Side-chain changes in a minibinder against a Mov34/MPN/PAD-1 family protein

The target was a Mov34/MPN/PAD-1 family protein from Nitrososphaerota.

Target sequence: MDDWQSNRRIVLPKSIAIKKHHLDTLVKHAKSTFPDESCALLFGKDEDDQVKISEVFLVENSQKSQTQFSISNEDLIRGYRDAESAGLDVVGIFHSHPHSEAAPSAMDKRFMEVNPVVWVIFSNKSGQFKAYVLENEAVPLTIKIV

Starting binder sequence: SDIFDLLRGMSEEQLEQLLFMMIAQLEGRGPDDRIIRRIYQALEAVKNSPNPRDALRETIREVLRILAEAEEERRR

Predicted complex (target, then binder):
């Protein structure tokens, strides 16, 4: 997929914008899913060098795993349909690490290489959110709480 | 079956993004190389299709069928 242009960003984002209320929703989701990884789709818009996250679409981790996540195909389809109906795009993925830091794993990076959306990771261990986009390496993004 | 109805009415852009998300997830889980190769071949064909929206929908449907059949065989 290295040459498939439909997934390429012309300008890499420097930040994400997200409301505190949505971060609180994601923390609750991560805590209720513990010790498994939790996941969600992030709806919003790319605006130059910032990704604005307007809605969170909570999904069940179909793998029920502490070290991996998967979103069912039904939830993916419903998510993309719901985002379009709301006039939004799926701009990112959230998942949580129950026992490790908020940094992408090797498996996360493989996922990011194919579909370089924004990644928001919460660590149940540290209590921190981090955000990334993949270029050659995972590049951290500023999280702006709005 | 009602999952296929959700694909109706989606724009070409949304169908393409959905397919890339499905591919990304398969790649992260250590995929069956046959499935991945078929998806990439279908994407190349979409570029030349007179009806790329229809081609993307059919590709997504075919991927779903292949995955469902593989899952059923594992359970037998």
């Amino acid at each position: 997929m290295d040459d498939w242009q439909s997934n390429r960003r012309i300008v890499l984002p420097k930040s994400i914008a997200i409301k505190k209320h949505h971060l609180d929703t994601l923390v609750k989701h991560a805590k209720s899913t513990f010790p498994d990884e939790s996941c969600a789709l992030l709806f919003g818009k790319d605006e130059d060098d910032q990704v604005k996250i307007s809605e969170v679409f909570l999904v069940e981790n179909s793998q029920k795993s502490q070290t991996q996540f998967s979103i069912s195909n039904e939830d993916l389809i419903r998510g993309y349909r719901d985002a379009e109906s709301a006039g939004l795009d799926v701009v990112g993925i959230f998942h949580s690490h129950p026992h490790s830091e908020a940094a992408p794993s090797a498996m996360d990076k493989r996922f990011m290489e194919v579909n370089p959306v924004v990644w928001v990771i919460f660590s149940n261990k540290s209590g921190q959110f981090k955000a990334y986009v993949l270029e050659n390496e995972a590049v951290p993004l500023t999280i702006k709480i709005v | 079956s009602d999952i296929f109805d959700l694909l109706r009415g989606m724009s070409e852009e949304q169908l393409e993004q959905l397919l890339f998300m499905m591919i990304a997830q398969l790649e992260g889980r250590g995929p069956d190389d046959r499935i991945i190769r078929r998806i990439y071949q279908a994407l190349e064909a979409v570029k030349n299709s007179p009806n790329p929206r229809d081609a993307l929908r059919e590709t997504i449907r075919e991927v779903l069928r292949i995955l469902a059949e593989a899952e059923e065989e594992r359970r037998r």

All structures and binding outcomes here were computed, and none was measured in an experiment.

The first design changed the binder's M to I at position 21 and Q to E at position 25, and was predicted to bind far more loosely than the starting sequence. In binder helix 2, M21 had lain against the target's L76, Y80, I93 and F111, while Q25 hydrogen-bonded to the backbone of target I71. No reliable complex emerged. Branched isoleucine may lack the reach, and glutamate lacks an amide donor. The start remained the working design.

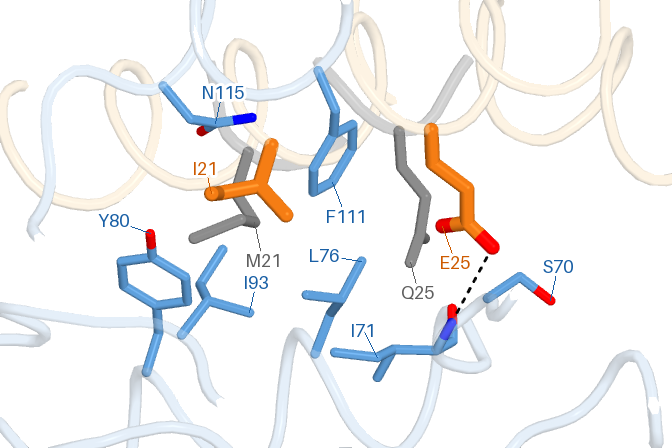
M to I at position 21 and Q to E at position 25 near target I71, L76, Y80 and F111, with old side chains gray, new ones orange and target residues blue. Only one of the repeated predictions is pictured each time, with dashes for its possible hydrogen bonds; only those that persist from model to model count as bonds in the text.

Modelling suggested that M to K at position 10 with Y to W at position 40 greatly loosened binding. The loop residue M10 had rested on the target's Y80 and R81, whereas Y40 in helix 3 only grazed target M1. The binder could not be placed reliably, perhaps because lysine brought positive charge beside R81. Both changes were dropped.

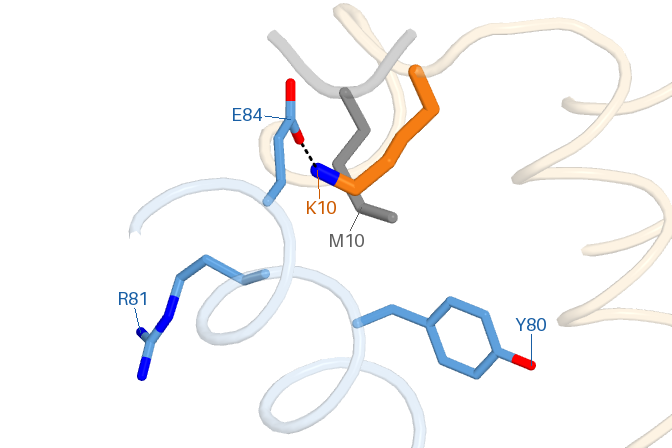
M to K at position 10, with target Y80, R81 and E84.

With L to M at position 6 and D to S at position 32, predicted binding was on par with the working design. In helix 1, methionine kept leucine's contacts with target I77 and R78 and reached R81, though binder S11 lost its hydrogen bonds to target E84. Loop position 32 stayed off the target. Neither change was kept.

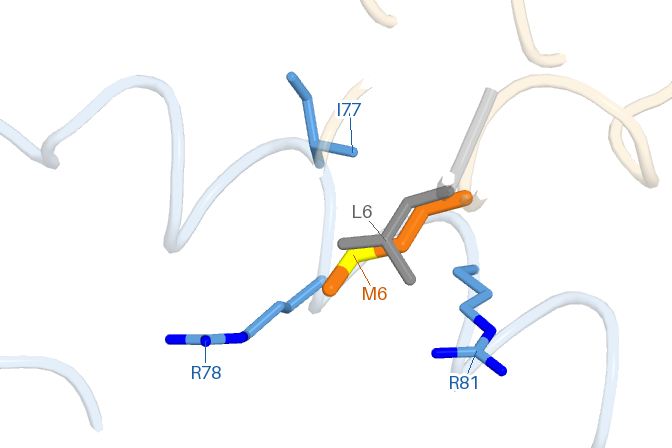
L to M at position 6, with target I77, R78 and R81.

Changing L to A at position 6 and L to S at position 18 was very harmful to predicted binding. Both leucines had covered target I77, and L18 in helix 2 also met L76 and Y80. The small replacements probably left this hydrophobic patch uncovered. No convincing complex formed, and both were discarded.

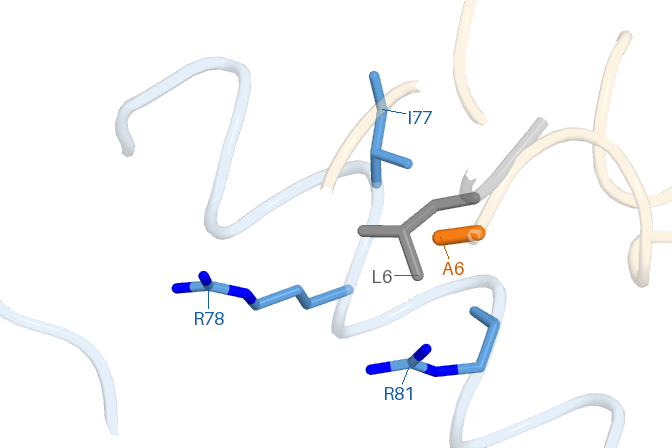
L to A at position 6, with target I77, R78 and R81.

Introducing E to K at position 16 and L to M at position 18 conserved the predicted affinity. In helix 2, lysine retained the hydrogen bond to target S6 and added contact with W4. Methionine held target I77 and Y80 but lost L76, suggesting that another large hydrophobic residue could serve here. The working design stayed unchanged.

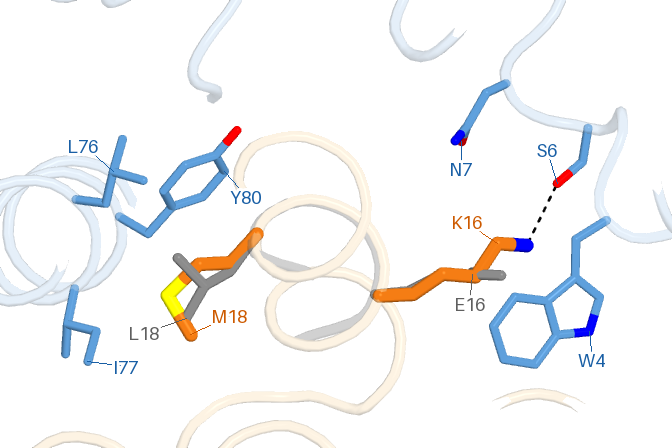
L to M at position 18 and E to K at position 16, with target W4, S6, I77 and Y80.

Next came D to E at position 2 and M to Y at position 21, giving a much looser predicted binder. Position 2, near the chain's start, made no lasting contact either way. Tyrosine kept target L76 and I93 but traded Y80 and F111 for I71 and N115, so its rigid ring may have fitted less well than methionine. Neither was retained.

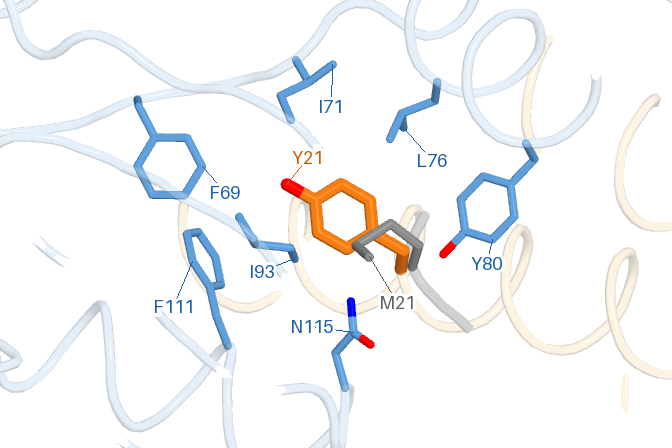
M to Y at position 21, with target I71, L76, Y80, I93, F111 and N115.

The modelled complex indicated that F to Y at position 20 with A to I at position 24 loosened binding. In helix 2, tyrosine hydrogen-bonded to the backbone of target W4 and Q5 but lost phenylalanine's contacts with M1 and N7. Isoleucine met target F111 and V114 as alanine had, possibly crowding them. Both were set aside.

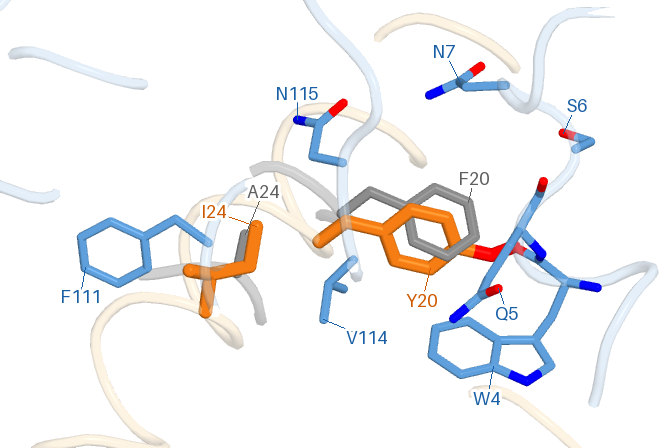
F to Y at position 20 and A to I at position 24, with target W4, Q5, F111 and V114.

The design with Q to R at position 17 and F to N at position 20 performed better in prediction than the working design. In helix 2, arginine preserved contact with target Y80 and added a salt bridge to D89, which binder Q14 now also hydrogen-bonded. Asparagine only brushed target W4 and N7. Charge pairing plausibly helped, although the changes were never separated. This became the working design.

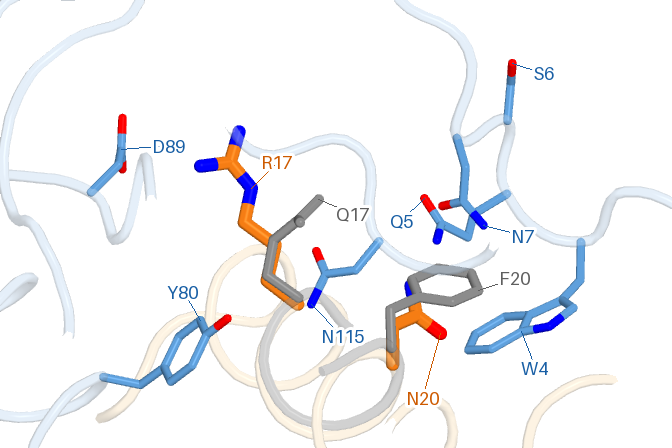
F to N at position 20 and Q to R at position 17, with target W4, N7, Y80 and D89.

For predicted binding, M to Y at position 21 with L to T at position 64 was harmful. Tyrosine this time kept methionine's partners and added target L41, while threonine in helix 4 hydrogen-bonded to target N73, which leucine had simply touched. Apart from binder Q14 losing its bond to target D89, the contacts offered little explanation. Neither change was kept.

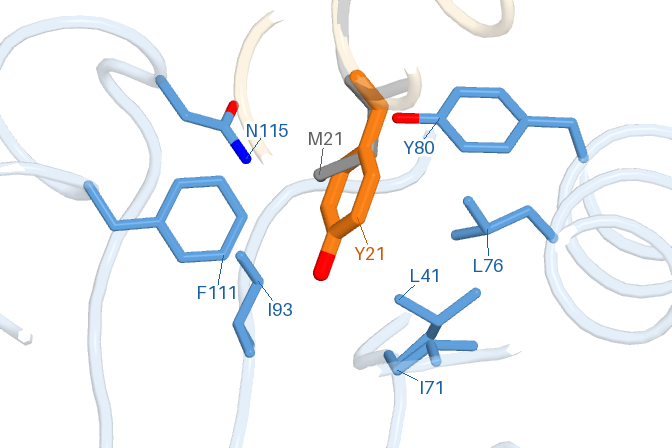
M to Y at position 21, with target L41, L76, Y80, I93 and F111.

Introducing L to W at position 19 and M to I at position 21 severely compromised the predicted affinity. L19 in helix 2 had made no lasting target contact, and the new binder found no reliable placement. Isoleucine at 21 had now given this result with different partners, casting suspicion on it. Both were dropped.

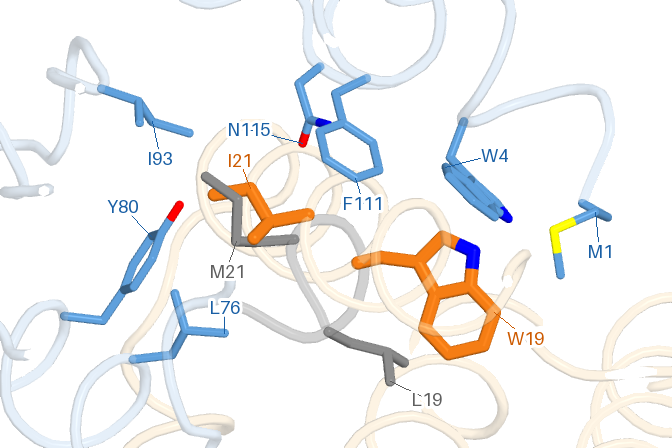
M to I at position 21 and L to W at position 19, with target W4, L76, Y80 and F111.

Changing I to L at position 3 and M to T at position 22 produced a far looser predicted binder. Leucine in helix 1 still lay against target E74 and I77. In helix 2, the shorter threonine lost target N73 and scarcely reached L76. These modest shifts did not explain so large a drop, and the pair was discarded.

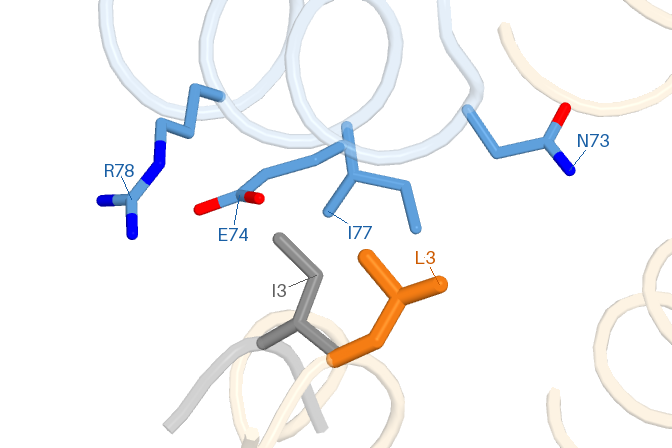
I to L at position 3, with target E74 and I77.

Modelling suggested that E to R at position 16 with Q to K at position 25 loosened binding. Neither residue at 16 held the target steadily in this comparison. Lysine kept the backbone bond to target I71 and added one to N73, but lost S70, which may suit glutamine's neutral amide better. The working design stood.

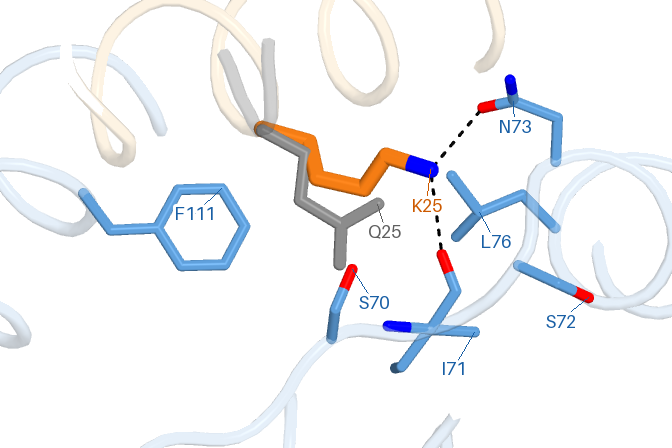
Q to K at position 25, with target S70, I71, N73 and F111.

With N to Q at position 20 and Q to H at position 25, the binder performed worse in prediction. The longer amide at 20 hydrogen-bonded to target N7 and the W4 backbone. Histidine touched target I71 and L76 but lost the bonds to S70 and I71, perhaps outweighing that gain. Neither was carried forward.

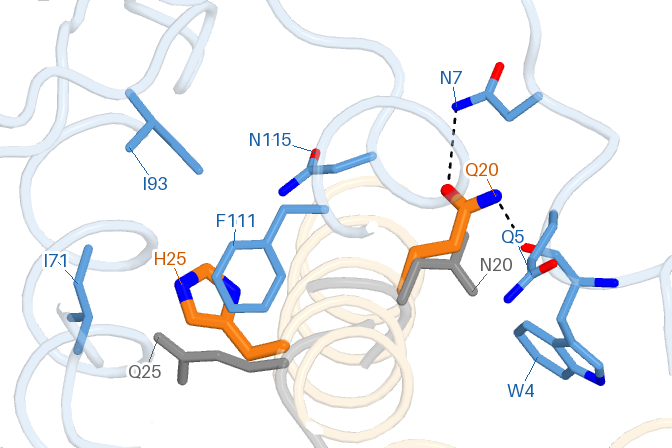
Q to H at position 25 and N to Q at position 20, with target W4, N7 and I71.

Changing M to Q at position 22 and A to L at position 24 was very harmful to predicted binding. M22 had touched target N73, and A24 had nestled against target F111 and V114, where leucine may have been too bulky. No dependable complex remained to show the cause, and both were dropped.

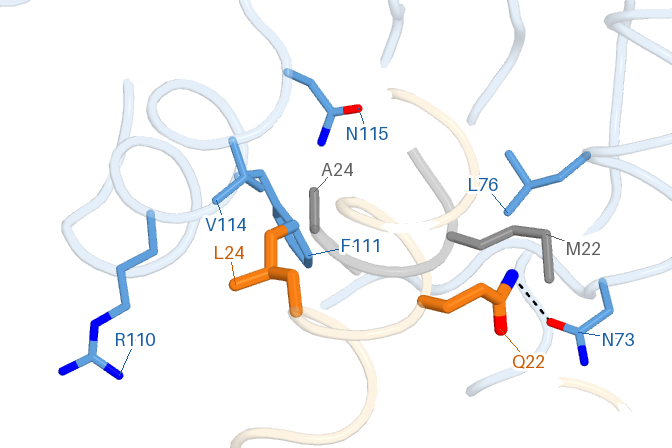
A to L at position 24 and M to Q at position 22, with target N73, F111 and V114.

Introducing I to P at position 3 and E to A at position 72 compromised the predicted affinity. Proline lost target E74 and only skimmed I77, probably covering too little of that helix. Position 72 in binder helix 4 stayed clear of the target. Neither was kept.

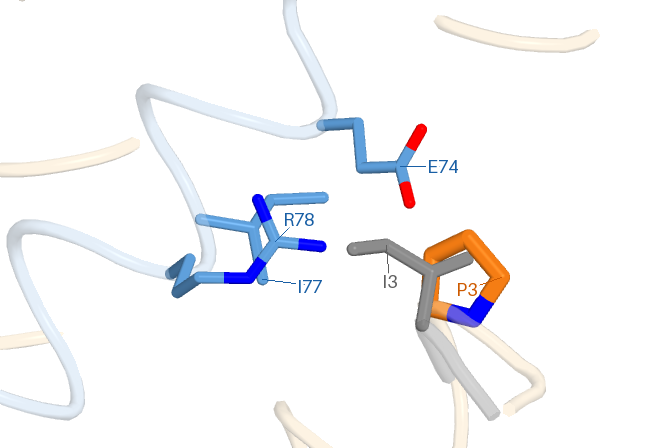
I to P at position 3, with target E74, I77 and R78.

The design with E to R at position 16 and L to V at position 64 was a tighter predicted binder than the working design. Where glutamate had lacked a stable contact, arginine lay against target D3 and W4 and formed a salt bridge with D3. Valine preserved contact with target N73. The bridge may have helped, but it had been absent when R16 accompanied K25, so arginine alone could not be credited. Both changes entered the working design.

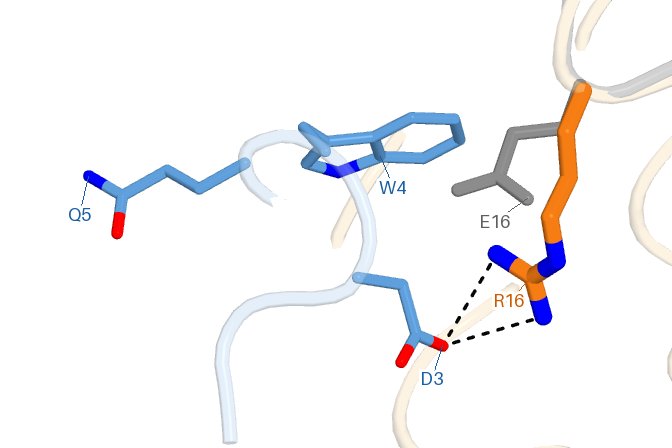
E to R at position 16, with target D3 and W4.

The modelled complex suggested that M to L at position 10 with A to E at position 24 greatly loosened binding. Leucine traded target R81 for E84, and binder S11 and Q14 lost their hydrogen bonds to target E84 and D89. Glutamate lost target N115 and placed a charge against hydrophobic F111 and V114, a likely penalty. Both were discarded.

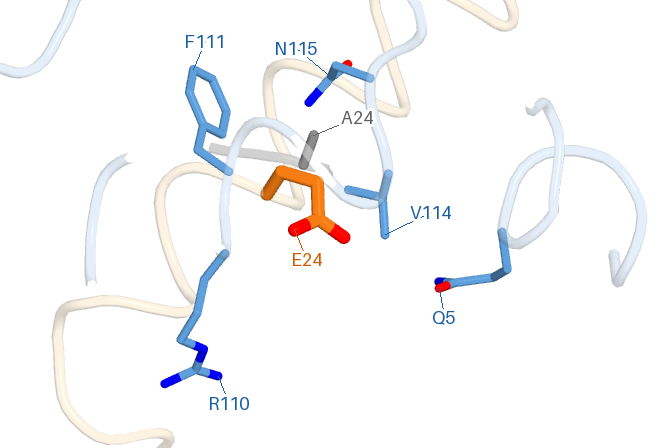
A to E at position 24, with target F111, V114 and N115.

The best design overall carried R16, R17, N20 and V64. It was predicted to bind far better than the start, with a confidently modelled interface.

Final binder sequence: SDIFDLLRGMSEEQLRRLLNMMIAQLEGRGPDDRIIRRIYQALEAVKNSPNPRDALRETIREVVRILAEAEEERRR

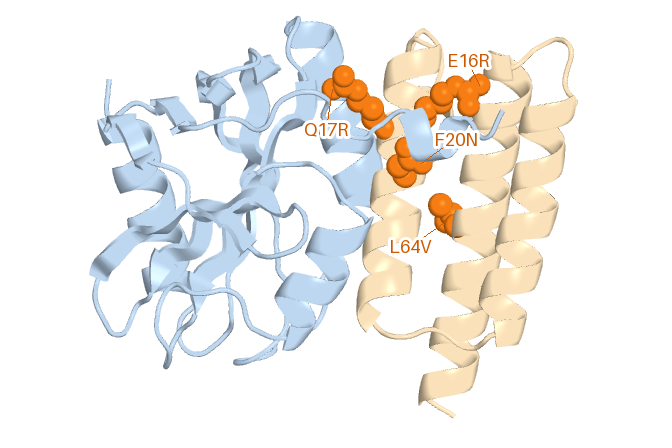
The whole final complex, with the target pale blue, the binder pale orange and side chains differing from the start as orange spheres.

The predictions favored a hydrophobic center, with binder I3, L6, L7, M10 and L18 covering the target helix around I77 and Y80, and flexible M21 reaching toward I93 and F111. Methionine was tolerated at 6 and 18. Beside this center, they favored small alanine at 24 and glutamine at 25 for the target's I71 backbone. At the edges, they favored arginines at 16 and 17 facing target D3 and D89, with S11 bonding to E84. Position 20 did not need an aromatic ring.

Because changes came in pairs, the warnings remained inferences. The predictions disfavored shrinking 6 and 18 together, isoleucine or tyrosine at 21, bulk or charge at 24, and replacing I3, M10, M22 or Q25 with the residues tried.